How does a small protein domain hold on to a surface that offers greasy patches, exposed backbone and a scatter of positive charges, all within a few residues of each other? That is the problem posed by the CR-type domain-containing protein from Oscillatoriales. A binder here must bury nonpolar side chains, satisfy polar backbone groups and find a tolerable arrangement around several arginines.

The binder is a nanobody, a single antibody domain whose three CDR loops do much of the contacting. Residues are numbered sequentially along each chain. Structures and effects on binding alike are computed from models, and none has been tested by experiment.

Target sequence: MTKQEPSTIGDTPTASLGERATPKTALTHVPCAYCRGTGKDRYQIMSPLSTCPVCHGRRSHELPSPVITCAYCRGTGASPIGARNPCLACGGKGVQGRSPESSPCKACGGTGRQGSTGFYCHPCHGSGRQS

Starting nanobody sequence: QVQLVESGGGLVQPGGSLRLSCVDSRSSFSPIFMNWYRQAPGKERELVAALFSDGGTYYADSVKGRFTISRDNAKNTVYLQMRDLKPEDTAVYYCNLLYDRGDLTSPWGQGTQVTVSS

This is the structural model for those sequences.
């Protein structure tokens, strides 16, 4: 056996993906932040239908990895400007696809927000991280 | 960098119980999302349970009523209490925590193996 790191493994966690055709594509399954994973309308203002406008009853989302917490809404999934609306930067999911190793966004300093308006930072699309 | 450490797995018979633990040794334990995932051989990693900082919970349909997620902030620990275990619950279980400001959710830890065999 060579000096190849046997624990690289093989296929243990990674290669055991056995997932169809795209073992290098990684998806992250995250709970829907807007409805807290309930699948129901968080605020119950719109209707007794109570279906979450973000996940449409699915209670979670599958997103390409890696994901980070949406800096604009602080992971709540709710718009900071109007708390009864889904976050405009992440769509209500509470997270965005972005490398956690990226540095803080230079335009907003990591806040994900435009200074005086409170709208999401356009250069980083509210993520707080450089692309 | 200190990582998440999962523990509490093992071999149990169907109907048994285990409590998994996830310890995060970062200096501040204030996660916004606290998630448990599992991955069986040949399958994709799937979300099993989640706890939000405000107490809201999510459970996959396959485990609802049998698994309970909880936390102990004094111990920087998230738990997954598993009851009425079934062979299809056999998998490596991983925790994953998301913090304010986009803290790292990768790389995954080593996980803890749960094996339910008749």
């Amino acid at each position: 056996m060579t000096k190849q790191e046997p624990s690289t493994i093989g296929d243990t966690p990674t290669a055991s993906l056995g997932e169809r055709a795209t073992p290098k594509t990684a998806l992250t399954h995250v709970p829907c932040a807007y409805c807290r994973g309930t699948g129901k309308d968080r605020y119950q203002i719109m209707s007794p239908l109570s279906t979450c406008p973000v996940c449409h009853g699915r209670r979670s989302h599958e997103l390409p990895s890696p994901v980070i917490t949406c800096a604009y809404c602080r992971g709540t999934g709710a718009s900071p400007i109007g708390a009864r609306n889904p976050c405009l930067a992440c769509g209500g999911k509470g997270v965005q696809g972005r490398s956690p190793e990226s540095s803080p966004c230079k335009a907003c300093g990591g806040t994900g927000r435009q200074g005086s308006t409170g709208f999401y930072c356009h250069p980083c699309h509210g993520s707080g991280r450089q692309s | 960098q200190v990582q998440l450490v999962e523990s509490g797995g093992g071999l149990v018979q169907p109907g048994g119980s285990l409590r998994l633990s996830c310890v995060d040794s970062r200096s501040s334990f204030s996660p916004i999302f606290m998630n448990w995932y599992r991955q069986a051989p040949g399958k994709e990693r799937e979300l099993v349970a989640a706890l939000f900082s405000d107490g809201g919970t999510y459970y996959a349909d396959s485990v609802k009523g049998r698994f309970t997620i909880s936390r102990d902030n004094a111990k920087n620990t998230v738990y997954l209490q598993m009851r009425d275990l079934k062979p299809e619950d056999t998998a490596v279980y991983y925790c994953n925590l998301l913090y304010d400001r986009g803290d790292l959710t990768s790389p995954w830890g080593q996980g803890t193996q749960v094996t339910v065999s008749s």

On the target, the stretch from Thr28 to Pro31 and the strand Val67 to Thr69 offer backbone and nonpolar surface. Arg36, Arg59, Arg74 and Arg129 supply positive charge around them. Each mutant below is compared with the parent sequence, meaning the best design so far.

Asp54 to Thr

What happens when a charged CDR2 residue becomes a neutral one of similar size, p.Asp54Thr?

Result: The mutant is much less likely to bind, by the model, and the parent sequence stays. Binder Asp54 packs against target Arg36 and forms a salt bridge with it. With Thr54, the model finds no placement it can trust. A plausible reason is that threonine has no negative charge to pair with the arginine.

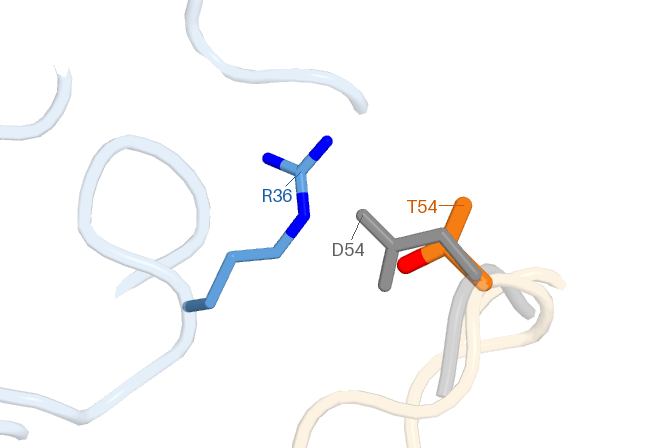
The edit p.Asp54Thr laid onto the earlier design's pose, with the old side chain in gray, the new one in orange and target Arg36 in blue. Each close-up shows one of several predicted models, with close polar atoms joined by dashes; the discussion ignores those that don't recur across predictions.

Gly102 to Gln

Glycine has no side chain. What does a long polar one do at the same place in CDR3, p.Gly102Gln?

Result: Predicted affinity is higher, and the edit is carried forward. Gly102 makes only slight contact with target Ile68, Pro100 and Arg129. Gln102 packs on Ile68 and Ala71, and its side chain hydrogen-bonds to the backbone of Thr69 and Ser127 and to Arg129. The likely benefit is a side chain that is long enough to reach these groups and polar enough to bond with them.

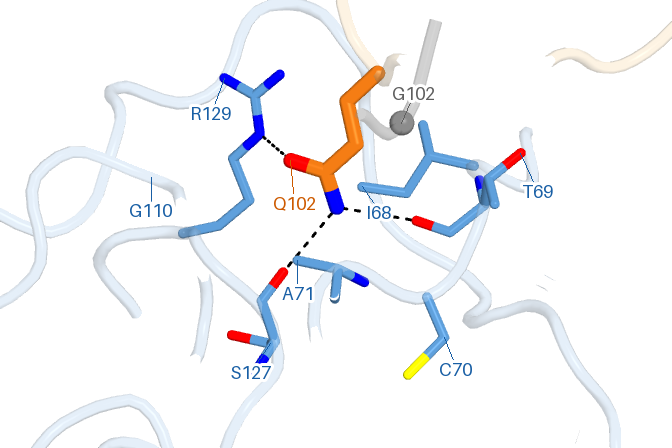
The edit p.Gly102Gln beside target residues Ile68, Thr69, Cys70, Ala71, Gly110, Ser127 and Arg129.

Leu104 to Pro

Can CDR3 accept a proline near its end, p.Leu104Pro?

Result: The edit is predicted to impair binding severely, so the parent sequence is kept. Leu104 has no lasting contact with the target, and the mutant yields no reliable pose. Lost contacts therefore cannot explain the drop. Proline restricts the backbone, so a disturbed loop shape is a reasonable guess, but no more than that.

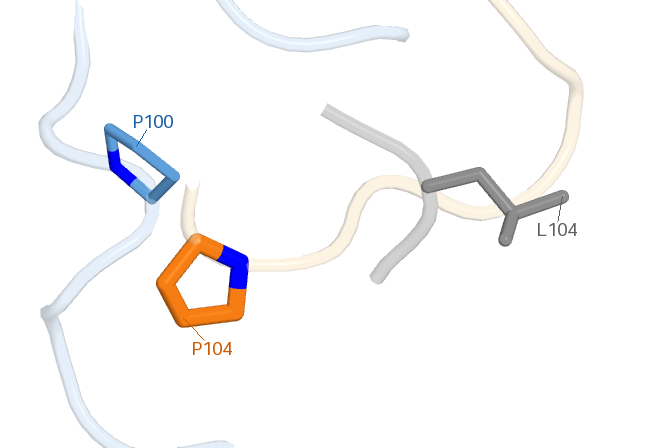
The edit p.Leu104Pro laid onto the earlier design's pose, near target Pro100.

Leu98 to Ser

At the start of CDR3, what if a greasy side chain is swapped for a small polar one, p.Leu98Ser?

Result: The modelled interface deteriorates badly, and the edit is dropped. Leu98 lies close to target Val67, Thr69 and Val95, though it only grazes them. Once it is serine, the model no longer settles on a dependable arrangement. Serine's smaller, more polar side chain is probably a poor match for a neighborhood containing two valines.

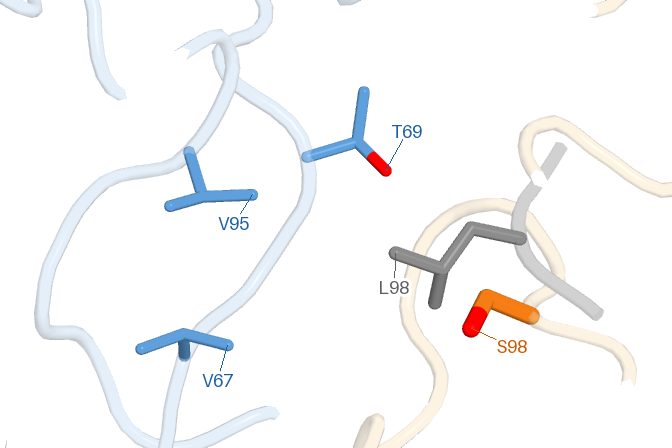
The edit p.Leu98Ser near target Val67, Thr69 and Val95.

Tyr58 to Ala

How much depends on the large aromatic side chain in CDR2, tested by p.Tyr58Ala?

Result: A great deal, by the model: the mutant is far less likely to bind, and the parent sequence remains. Tyr58 packs against target Gly37 and Arg59. Alanine leaves the complex without a confident prediction. The simplest inference is that the missing ring takes with it packing surface that alanine is too small to replace.

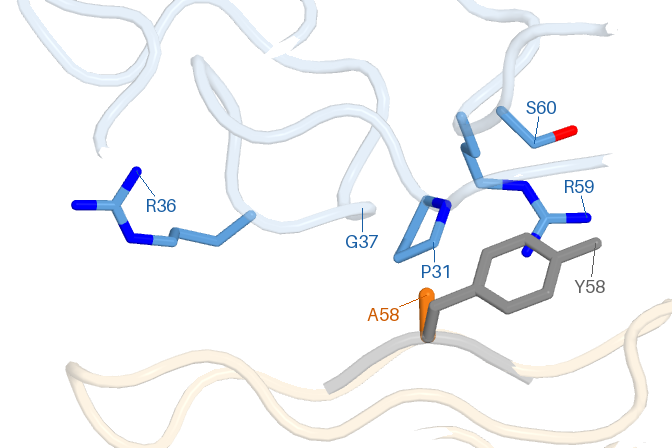
The edit p.Tyr58Ala laid onto the earlier design's pose, with target Pro31, Arg36, Gly37, Arg59 and Ser60.

Phe52 to Tyr

Phenylalanine and tyrosine differ by one hydroxyl group. Does that matter in CDR2, p.Phe52Tyr?

Result: Yes. Predicted affinity is much lower, and the edit is not kept. Phe52 packs on target Pro31, Ala33 and Arg36, whereas the tyrosine version gives no trustworthy pose. The added hydroxyl may be unwelcome where the ring rests partly on nonpolar residues. The size of the drop is striking for so small a change.

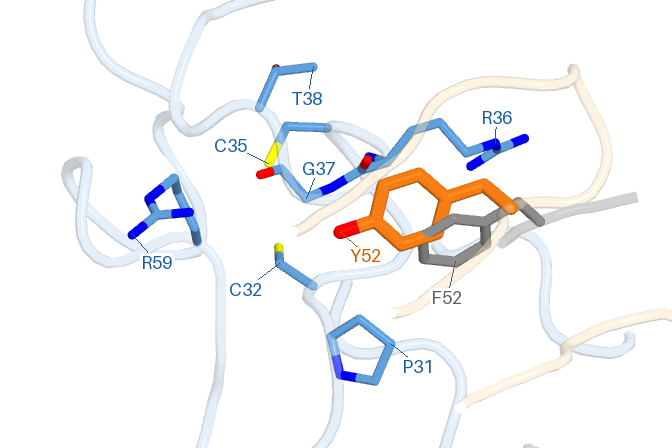
The edit p.Phe52Tyr laid onto the earlier design's pose, with target Pro31, Cys32, Cys35, Arg36, Gly37, Thr38 and Arg59.

Phe33 to Met

What if a rigid aromatic residue in CDR1 becomes a flexible nonpolar one, p.Phe33Met?

Result: The edit is predicted to improve binding, and it joins the parent sequence. Phe33 packs on target Pro31, Ala33, Gly75, Gly94 and Val95, while Met33 keeps only Pro31. Elsewhere, binder Asp100 gains packing on target Arg74. With fewer contacts at the edited position, the contact pattern does not account for the gain.

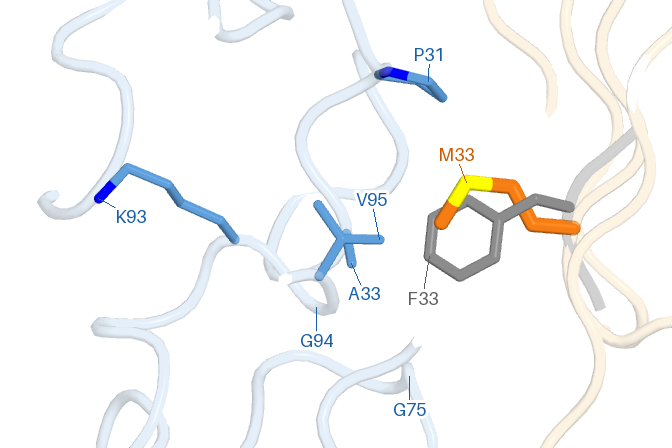
The edit p.Phe33Met near target Pro31, Ala33, Gly75, Lys93, Gly94 and Val95.

Gln102 to Ile

Does position 102 need polarity, or will a nonpolar side chain serve, p.Gln102Ile?

Result: The mutant is less likely to bind, by the model, so glutamine stays. Ile102 packs on target Ala71 and Gly110, and its backbone hydrogen-bonds to Arg129. The side-chain hydrogen bonds of Gln102 to Arg129 and to the backbone of Thr69 and Ser127 are gone. Isoleucine's side chain cannot form such bonds, which probably explains the decline.

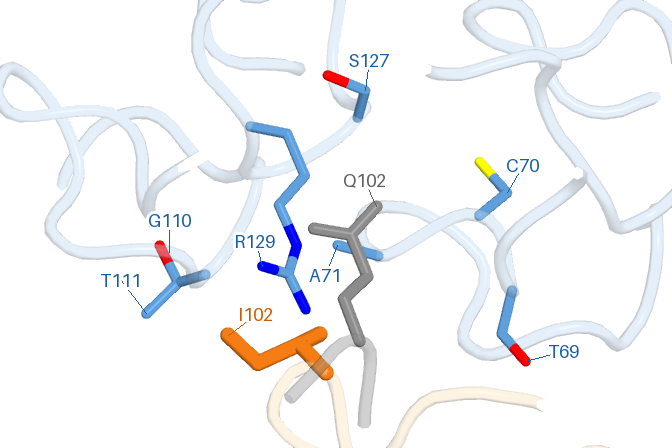
The edit p.Gln102Ile beside target Thr69, Cys70, Ala71, Gly110, Thr111, Ser127 and Arg129.

Gln102 to His

If polarity is the issue, is another polar side chain enough, p.Gln102His?

Result: Binding is predicted to weaken, and the parent sequence is unchanged. His102 packs on target Ala71, Gly110 and Arg129, and its side chain hydrogen-bonds to the backbone of Gly110. It loses glutamine's bonds to Thr69, Ser127 and Arg129, along with the packing on Ile68. One new bond seems a poor exchange for several, so being polar is apparently not sufficient here.

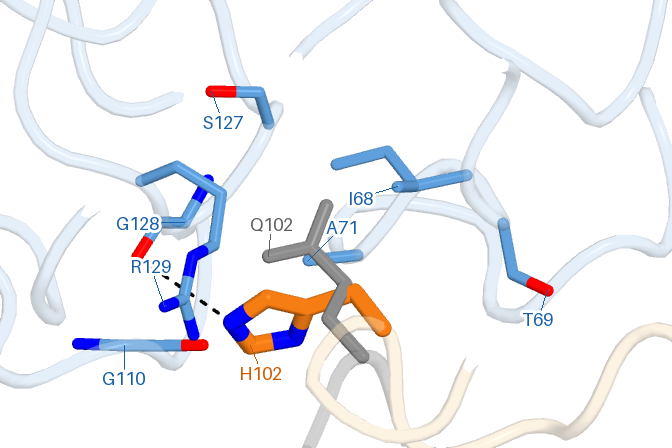
The edit p.Gln102His beside target Ile68, Thr69, Ala71, Gly110, Ser127, Gly128 and Arg129.

Ile32 to Thr

Does CDR1 rely on the nonpolar bulk of its isoleucine, tested by p.Ile32Thr?

Result: Predicted affinity is about the same, and the edit is not carried forward. Ile32 packs on target Gly75, while Thr32 makes only a faint contact with Arg74. The near-tie suggests that this edge contact contributes little in the model.

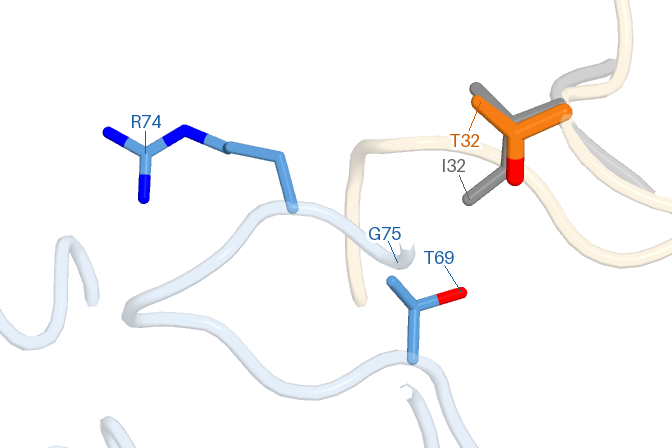
The edit p.Ile32Thr near target Thr69, Arg74 and Gly75.

Thr57 to Glu with Tyr99 to Ile

What do a new negative charge in CDR2 and the loss of an aromatic ring in CDR3 do together, p.Thr57Glu + p.Tyr99Ile?

Result: The modelled interface deteriorates, and neither edit is kept. Residue 57 lies at the fringe of target Arg36 before and after. Residue 99 keeps its backbone hydrogen bond to Thr69. Binder Leu98 gains packing on Thr69 and Val95, while Asp100 loses its packing on Arg74. These mixed shifts do not clearly explain the result, and the pair cannot be separated.

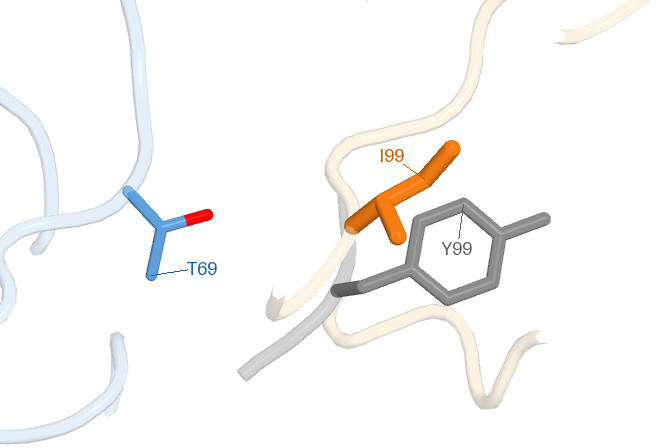
The edit p.Tyr99Ile, from the double mutant, near target Thr69.

Asp54 to Arg

Position 54 faces a target arginine. What if the binder places an arginine there too, p.Asp54Arg?

Result: The model sees essentially no difference, and the parent sequence keeps its aspartate. The salt bridge to Arg36 is replaced by a backbone hydrogen bond and packing, with two like charges close together. The whole pose shifts: Tyr58 gains Ser60 but loses Gly37, and Gln102 loses Ala71. Arginine's longer side chain may help offset the unfavorable charge, so a negative charge is not the only workable answer here.

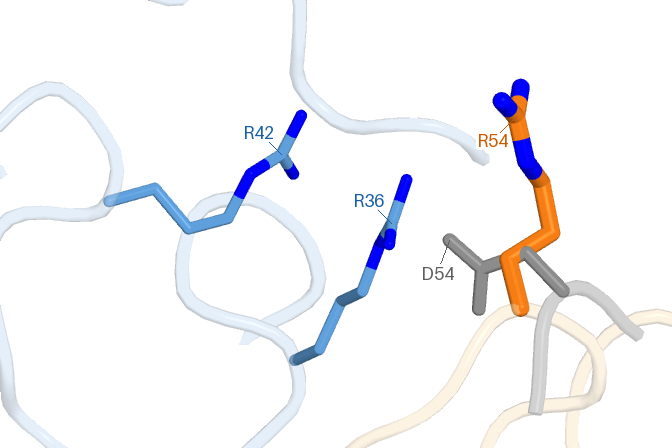
The edit p.Asp54Arg near target Arg36 and Arg42.

Leu98 to Phe with Asp100 to Val

What if CDR3 gains an aromatic ring and trades a charge for a nonpolar side chain, p.Leu98Phe + p.Asp100Val?

Result: The double mutant is more likely to bind, by the model, and both edits enter the parent sequence. Leu98 only skims target Thr69 and Val95, whereas Phe98 packs on Val67, Ile68 and Val95. Residue 100 packs on Arg74 in either form, and Gln102 loses its packing on Ala71. Phenylalanine's larger nonpolar surface may help, but the pair shares the credit.

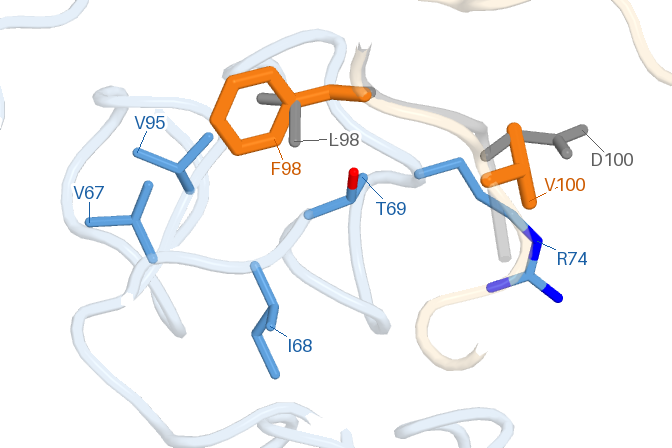
The edits p.Leu98Phe + p.Asp100Val near target Val67, Ile68, Thr69, Arg74 and Val95.

Asp103 to Thr

Does a charge in CDR3 matter when it has no steady partner on the target, p.Asp103Thr?

Result: Predicted affinity hardly moves, and the edit is left out. Asp103 has no stable target contact, and Thr103 adds only a light touch on Pro100 and Arg129. Met33 gains packing on Val30, while Thr105 loses it on Pro100. These small changes fit a near-tie.

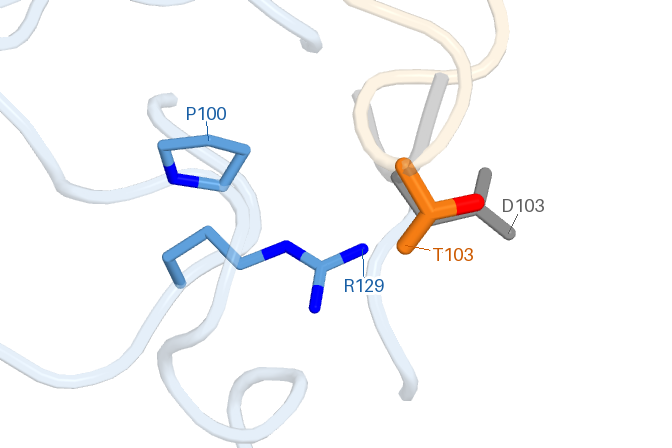
The edit p.Asp103Thr near target Pro100 and Arg129.

Asn35 to Lys with Asn96 to Asp

Can two neutral residues, one in CDR1 and one in CDR3, take on opposite charges, p.Asn35Lys + p.Asn96Asp?

Result: The pair is predicted to impair binding severely, and the parent sequence stands. Asn35 packs on target Pro31, while Asn96 has no steady target contact. The double mutant gives no pose worth trusting. A longer, charged lysine may suit the space beside Pro31 poorly, but the effects of the two edits cannot be told apart.

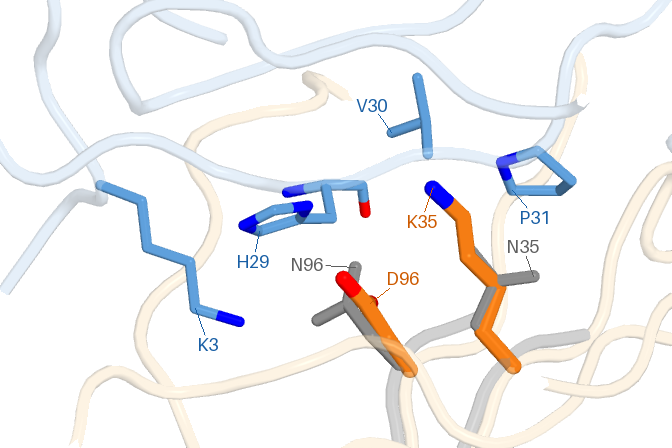
The edits p.Asn35Lys + p.Asn96Asp laid onto the earlier design's pose, with target Lys3, His29, Val30 and Pro31.

What this target wants

The best design overall carries p.Phe33Met + p.Leu98Phe + p.Asp100Val + p.Gly102Gln. By the model, it is far more likely to bind than the starting sequence.

Final nanobody sequence: QVQLVESGGGLVQPGGSLRLSCVDSRSSFSPIMMNWYRQAPGKERELVAALFSDGGTYYADSVKGRFTISRDNAKNTVYLQMRDLKPEDTAVYYCNLFYVRQDLTSPWGQGTQVTVSS

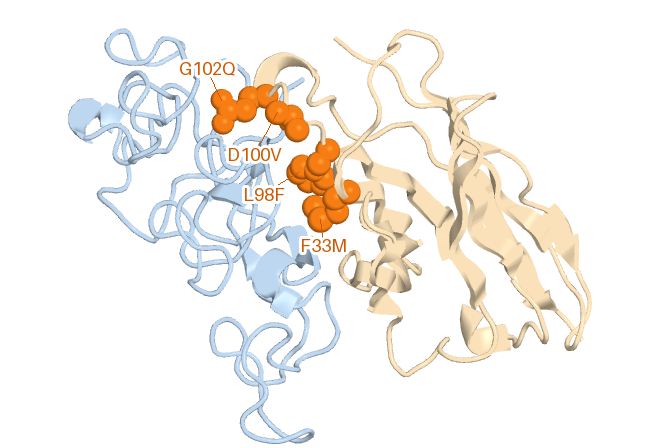
The whole final complex, with the target in pale blue, the binder in pale orange and the side chains that differ from the start as orange spheres.

The predictions favor a nonpolar core around target Pro31. Phe52 belongs there without an added hydroxyl, and methionine is preferred to phenylalanine at 33, for reasons the contacts leave open. Beside it, Tyr58 supplies packing that alanine cannot. Near Val67 and Val95, position 98 favors a nonpolar side chain: serine fares badly, while phenylalanine does well in company with Val100.

Position 102 wants glutamine, whose side chain bonds to Arg129 and to the backbone of Thr69 and Ser127. Glycine, isoleucine and histidine all rank lower. At 54, aspartate pairs with Arg36, arginine performs about equally in a shifted pose, and threonine does poorly.

Positions 32 and 103 tolerate the threonine edits tried. Best avoided are proline at 104 and the combined charges at 35 and 96; the Glu57 and Ile99 pair is also unfavorable, with the cause unresolved. Several other contacts look useful but have not been varied, including Tyr37 with His29, Leu47 with Val30 and Pro31, and the salt bridge from Asp61 to Arg59. Keeping them is the cautious choice.